# Minibinder against pantothenate synthetase: one mutant after another

The target is pantothenate synthetase from Actinomycetes, possibly a single domain of it.

Target sequence: MKFIVEVAFPLEPFNTYVRKGTAGAKIGEVLGAIKPEVMYFTDNGVGRGALMIVEVDSASQVPHVTEPLMLNFDASVHYRVAMAPEELQSAGLERYAAG

Starting minibinder: SMSDYIKEKSVYKYDDERYKVVLYFSNGDIFASVAKVSEDASDEEIEAAVEAKVEELVEMAEEAAAAQ

Here is the predicted structure of the unmutated complex.
């Protein structure tokens, strides 16, 4: 199953990694551990964020997918279920139509 | 308030200074973050830090809901 994961990075420890020149290495470690299908970083003024798509075998694995973000960056994360168009079509939404 | 829609709260100790806080909402959303305390924090101080993080995650959930 797939999740949309929104990430917020607090200023620390991220700023410390930037000042030491190690931020790229830390990001590389996180990407290598999580192996997201897609990931983009963004900056919204006072904070840094990211958006990624991850795949897991079950919902119980969701907290473990983002451990590298929490352990290395003290990150906050928001998870939502993601469906491909084909998965949405196969859900049979027409059975919920009301009259 | 999104606090009324918390289905489950999970707290896990990473180490003496960090606790993982996870909120599962009834709409299926999940929010997680790290509560930080001093290494010699009392049980009361740990509880306060966890509750402060819960409030922060509820605010994030309210912002996410408003953006919908």

Every structure, contact and outcome described here is computed; no laboratory measurement of binding stands behind any of them.

## Mutant 1: Y14M and S33R

The first mutant carries two substitutions in the starting design, Y14M on the binder's strand 1 and S33R on its strand 3. It ranks far worse, so the starting design stays the running best. Y14 hydrogen-bonds to the target's E67 and packs against E67 and L71, while S33 hydrogen-bonds to the target's S76 and rests against it. In the mutant, neither new side chain can be placed reliably. Methionine can pack but cannot replace tyrosine's hydrogen bond, and arginine is far bulkier than serine; the two effects cannot be separated here.

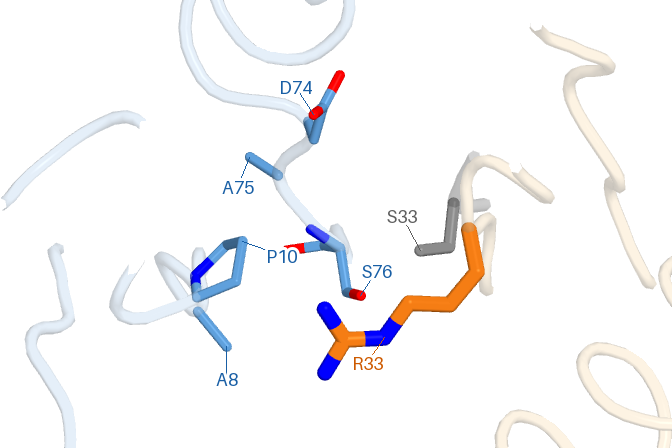
S33R laid onto the earlier design's pose, with the old side chain in gray, the new one in orange and target residues including D74, A75 and S76 in blue. Dashes in these pictures mark polar contacts in a single prediction; the text goes by what most predictions agree on, which may be fewer bonds.

## Mutant 2: Y14P and F31L

Y14P returns to strand 1, and F31L changes a strand 3 residue. Predicted binding is far weaker, and the starting design is kept. F31 lies against the target's H78, and Y14 holds E67 and L71 as before. Once again the prediction gives no trustworthy position for either replacement. Proline has neither an aromatic ring nor a hydroxyl, and it often disturbs strands, which probably hurts, though the share due to F31L is unknown.

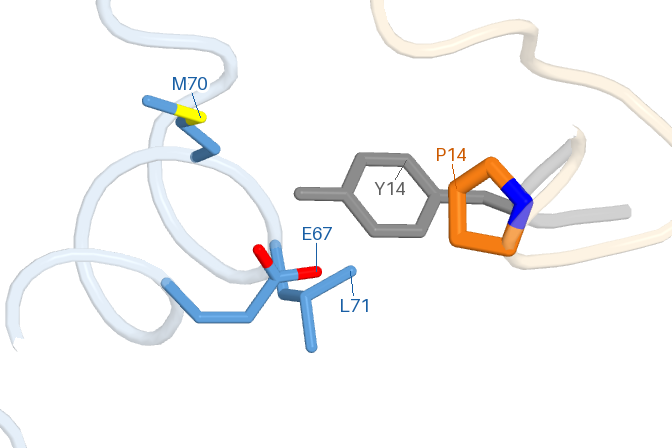
Y14P beside the target's E67, M70 and L71.

## Mutant 3: D29N and A65E

D29N sits at the start of strand 3, and A65E lies near the end of helix 1. The modelled interaction gets stronger, and this mutant becomes the running best. N29 keeps D29's hydrogen bond to the target's H78 and its packing there, and also reaches R80. E65, like A65 before it, has no steady contact with the target. Elsewhere, the binder's K20 no longer packs on E67. A negative charge at 65 might favor the nearby positive R80 from a distance, but the contacts do not show which substitution brings the gain.

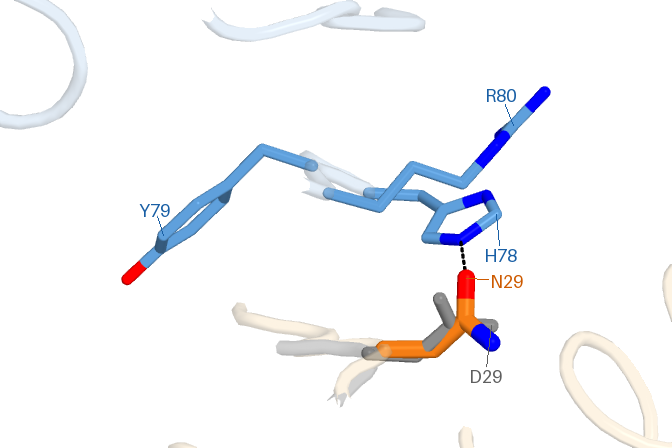
D29N with the target's H78, Y79 and R80.

## Mutant 4: F31G

This mutant has one substitution, F31G, in the middle of strand 3. It ranks better and is carried forward. F31 packed on the target's H78; G31 has no side chain and only grazes V77 and H78. Other binder residues gain contacts instead: V22 packs on P63, I30 on V62, and E56 hydrogen-bonds to S76. A likely reading is that a large aromatic side chain was not needed here, and that losing its bulk lets its neighbors settle closer.

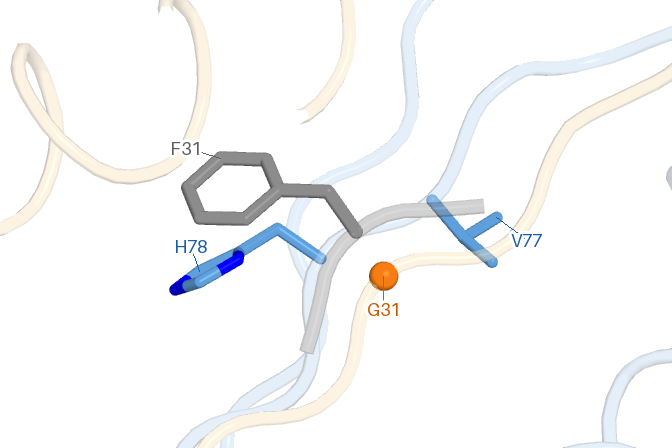
F31G beside the target's V77 and H78.

## Mutant 5: N29D

N29D restores the starting residue at position 29, now alongside E65 and G31. Predicted binding is about the same, so the running best keeps N29. D29 hydrogen-bonds to the target's H78, packs on H78 and R80, and adds a salt bridge with R80; the binder's E65 forms one with R80 too. Against that, V22 loses its packing on P63, and M60 loses E6 and V7. The new charge pairs may be offset by the lost packing. Since the swap makes little difference here, D29N looks an unlikely source of mutant 3's gain.

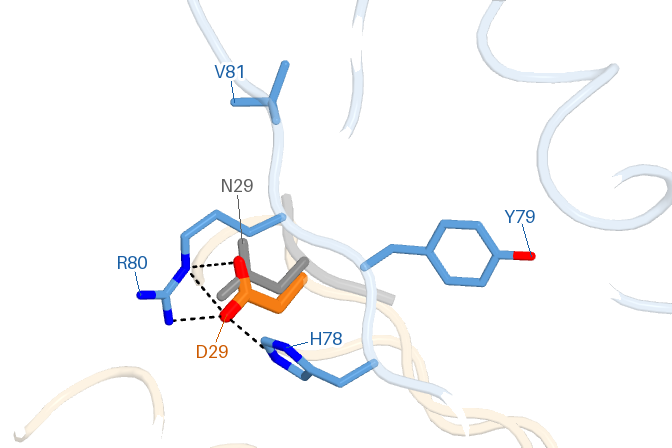
N29D with the target's H78, Y79, R80 and V81.

## Mutant 6: N29D and S33G

The same N29D comes back, joined by S33G further along strand 3. The modelled interaction strengthens, and this pair becomes the running best. D29 hydrogen-bonds to the target's H78 and packs on H78 and R80, this time without the salt bridge. G33 gives up serine's hydrogen bond to S76 and only brushes M70, A75 and S76. With N29D alone about neutral, S33G seems to matter most, perhaps because the smaller residue relieves crowding. The listed contacts do not prove that.

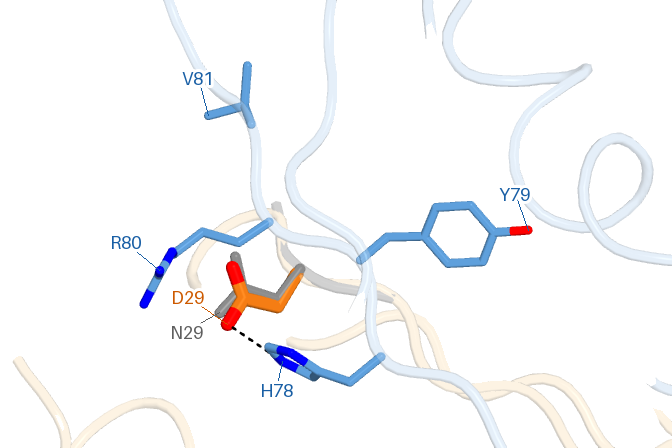
N29D in the second mutant to carry it, near the target's H78, Y79, R80 and V81.

## Mutant 7: Y14K

Y14K is tested alone, replacing the strand 1 tyrosine with a positively charged chain. It ranks worse, and the running best stands. Y14 hydrogen-bonds to the target's E67 and packs on E67 and L71. K14 forms a salt bridge with E67 but loses the packing on both residues. Opposite charge suits E67, yet it does not appear to make up for the aromatic surface that tyrosine lays over this helix.

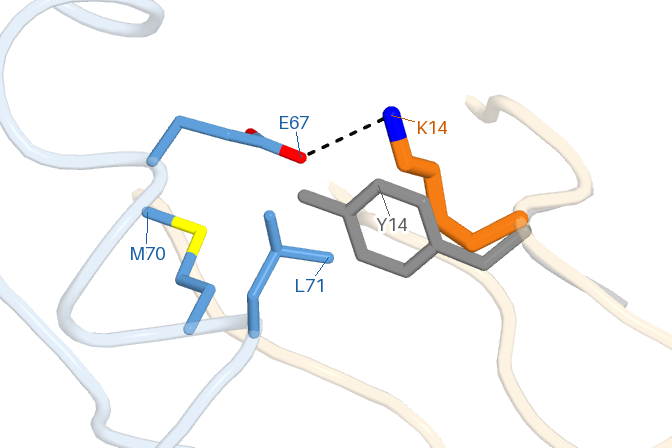
Y14K facing the target's E67, M70 and L71.

## Mutant 8: A32Q and M60H

A32Q sits in strand 3, and M60H on helix 1. Predicted binding is far weaker, so neither is kept. Q32 retains packing on the target's M70 and the backbone pairing with V77, and even adds packing and a hydrogen bond to Y79. H60 keeps V7, S76 and H78 but loses M60's contacts with E6 and V77. The binder's K20 and V22 both let go of P63, and I30 of V62. Polar, larger side chains may fit poorly in these snug, greasy places, though the blame cannot be divided.

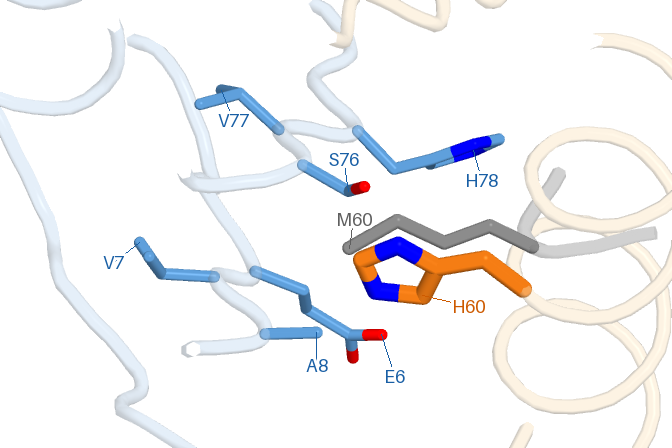
M60H with the target's E6, V7, S76, V77 and H78 among the residues around it.

## Mutant 9: K36F and Q68L

K36F is at the end of strand 3, and Q68L is the binder's last residue, in a loop. This mutant ranks far worse and is dropped. K36 packs on the target's D74 and forms a salt bridge with it; F36 keeps only the packing. Q68 packs on R80, where L68 makes just a glancing touch. The binder's R18 also loses its contacts with L71 and D74, and K20 its hydrogen bond to the backbone of P63. An uncharged ring cannot answer D74's negative charge, a plausible part of the loss.

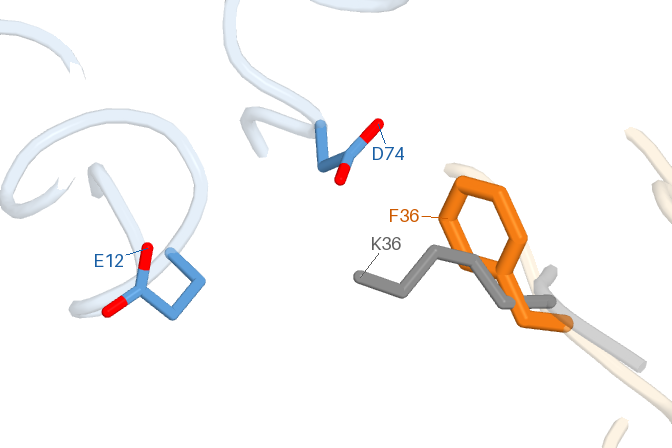
K36F near the target's E12 and D74.

## Mutant 10: Y14T and A64G

Y14T shortens the strand 1 side chain, while A64G removes a methyl group from helix 1. The modelled interaction gets weaker, and the running best is unchanged. T14 has no steady contact with the target, so Y14's hold on E67 and L71 is gone. G64 makes a hydrogen bond to R80 through its own backbone, and the binder's K53 gains one to S76. Those additions do not offset the losses in the prediction. Threonine keeps a hydroxyl but is probably too small to cover this spot.

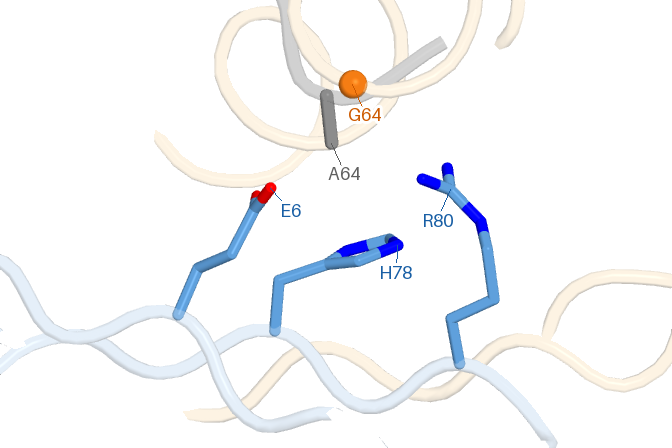
A64G beside the target's E6, H78 and R80.

## Mutant 11: Y14H and K36E

Y14H keeps a ring at position 14, and K36E reverses the charge at position 36. Predicted binding drops sharply, and the mutant is set aside. H14 still packs on the target's L71 but loses both the hydrogen bond and the packing with E67. E36 places a negative charge close to the negative D74, where K36 had a salt bridge. K53 gains a hydrogen bond to S76 and A64 packs on H78, without rescuing the design. Repulsion at D74 is a likely contributor.

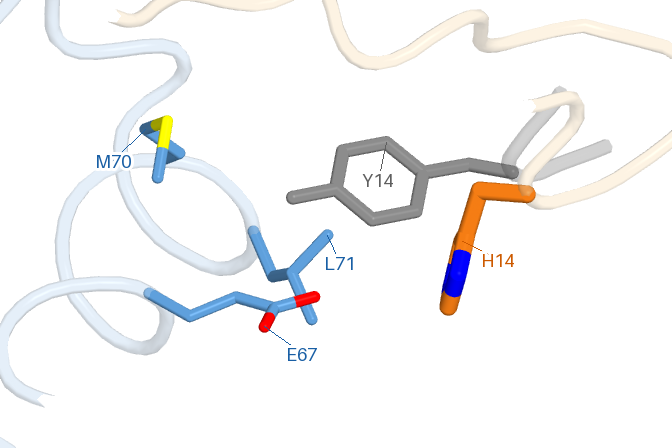
Y14H with the target's E67, M70 and L71.

## Mutant 12: D29E and K36G

D29E lengthens an acid by one carbon, and K36G removes a side chain entirely. The pair ranks far worse than the running best, which remains in place. E29 keeps every listed contact of D29: the hydrogen bond to the target's H78 and packing on H78 and R80. G36 has no steady contact, so the salt bridge with D74 disappears. K20 and V22 also lose their contacts with P63. Losing the positive charge at 36 is the more visible change, but D29E is not cleared by this test.

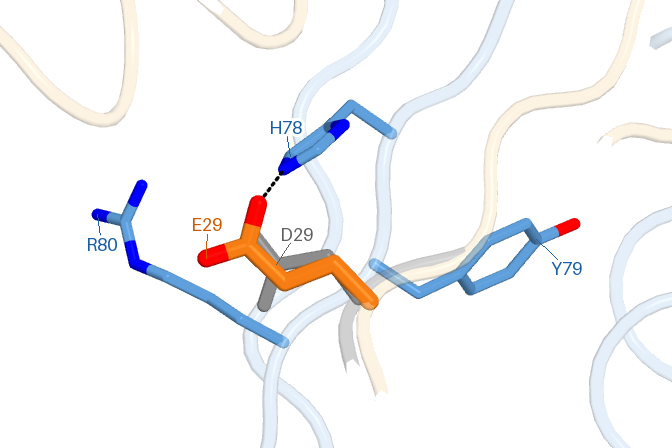
D29E near the target's H78, Y79 and R80.

## Mutant 13: R18Y

R18Y is a single substitution on strand 2. Its predicted binding is far weaker, and R18 stays. R18 hydrogen-bonds to the backbone of the target's L71 and forms a salt bridge with D74; Y18 merely skims D74. V22 also loses P63, and I30 loses V62. Tyrosine carries no positive charge to pair with D74, which fits the large drop.

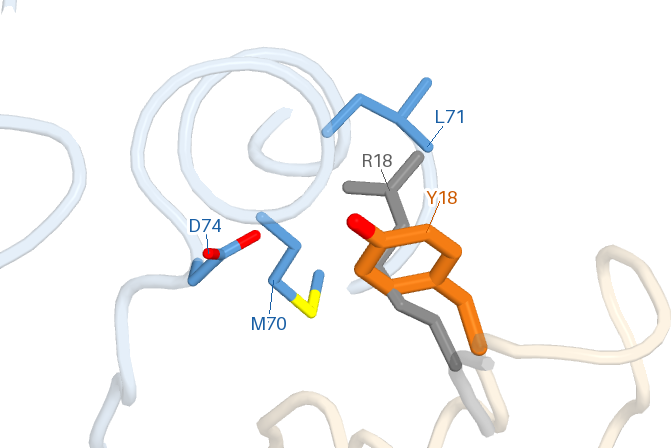
R18Y beside the target's M70, L71 and D74.

## Mutant 14: K53S

K53S is a lone substitution on helix 1. The design ranks worse, and K53 is retained. K53 has only a slight touch on the target's S76, and S53 has no steady contact at all. Meanwhile the binder's K36 gains a hydrogen bond to the backbone of E12. The contacts do not really explain the result; losing a positive charge may matter at longer range.

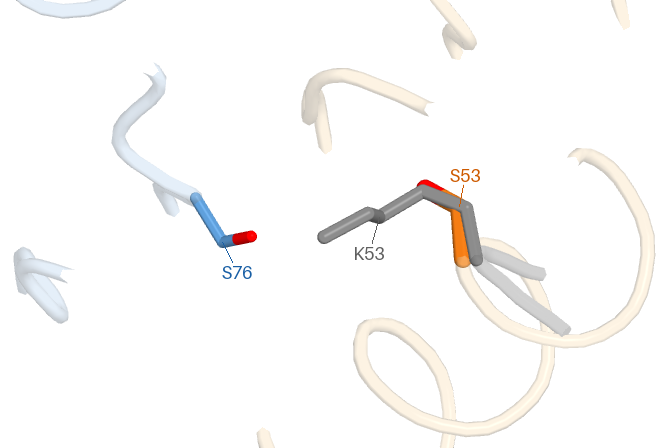
K53S and the target's S76.

## Mutant 15: M60F and A64Y

M60F and A64Y put two aromatic residues on helix 1. The modelled interaction weakens, so both are discarded. F60 keeps all of M60's contacts (E6, V7, S76, V77 and H78 on the target) and adds A8. Y64 packs on E6 and R80, which A64 only grazed. V22, however, loses its packing on P63. More contact comes with a worse prediction; the added bulk may strain the fit, but the contacts alone do not settle it.

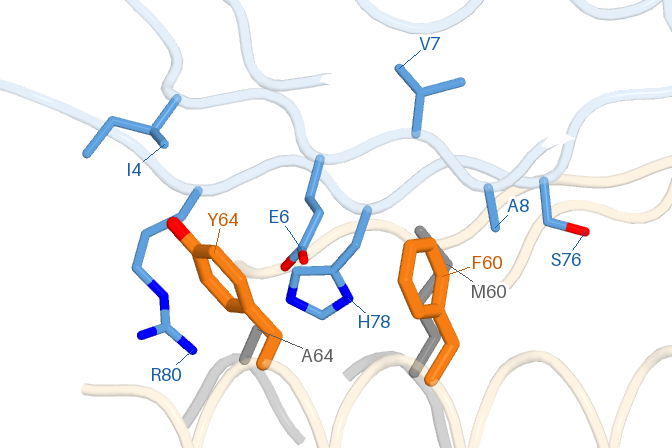
M60F and A64Y among target residues including E6, V7, S76, H78 and R80.

## Mutant 16: K20L and A32I

K20L is on strand 2, and A32I on strand 3. It ranks far worse, leaving the running best as it was. K20 forms a salt bridge with the target's E67, hydrogen-bonds to the backbone of P63 and packs on M70; L20 keeps only M70. I32 preserves the backbone pairing with V77 and packs on more residues: V62, P63, M70, V77 and Y79. Yet R18 loses its salt bridge with D74, and V34 its packing there. Leucine cannot pair with E67's charge, a probable cost, though A32I may add its own.

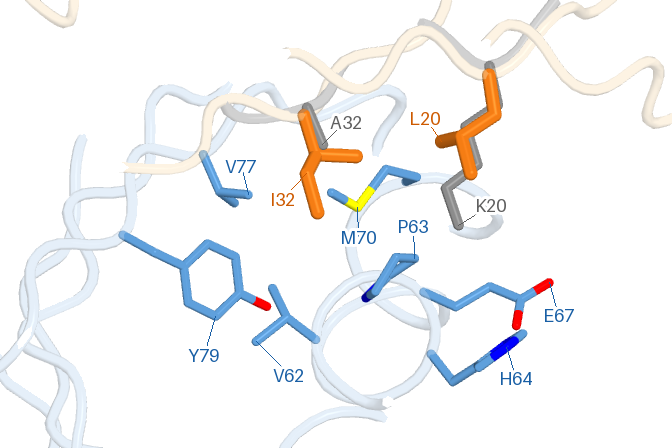
K20L and A32I with the target's P63, E67, M70, V77 and Y79 among those drawn.

## The final design

The overall best is mutant 6, which is predicted to bind far more strongly than the starting design. It differs from the start by F31G, S33G and A65E; position 29 is aspartate again.

Final sequence: SMSDYIKEKSVYKYDDERYKVVLYFSNGDIGAGVAKVSEDASDEEIEAAVEAKVEELVEMAEEAEAAQ

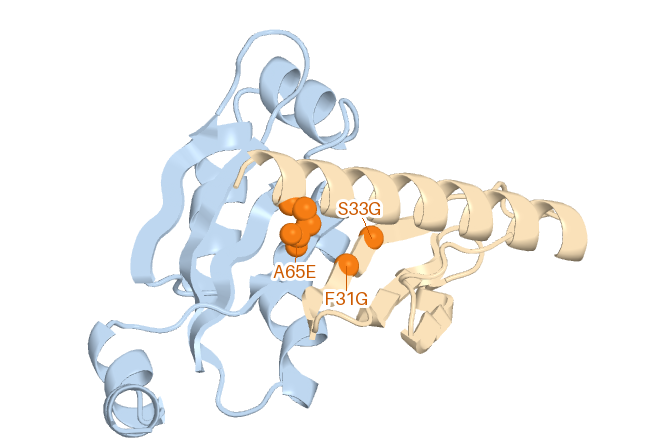
The whole final complex, with the target in pale blue, the binder in pale orange and the side chains that differ from the start as orange spheres.

## What this target wants from a binder

The predictions favor a binder that meets the target's acidic residues with positive charge. R18 pairs with D74, and its solo replacement by tyrosine is costly. K36 faces D74 too, and K20 faces E67; every replacement there fares far worse, but always with a second substitution. Position 14 favors tyrosine, which both packs and hydrogen-bonds. Lysine alone is worse there, and methionine, proline, threonine and histidine all appear in losing pairs.

Along strand 3, the predictions favor small residues where the strand runs close to the target. Glycine at 31 helps on its own, glycine at 33 probably helps, and alanine at 32 looks better left alone than enlarged. I30 and A32 also pair backbone to backbone with Y79 and V77. At position 29, aspartate and asparagine perform about equally, both reaching H78. On the helix, M60 offers flexible, greasy packing, and K53 is worth keeping even though its contact is slight. A65E arrives with a gain that is probably its own, perhaps through R80.

What to avoid, by these predictions, is negative charge near D74, uncharged replacements for the basic residues, and bulk added merely to gain contacts.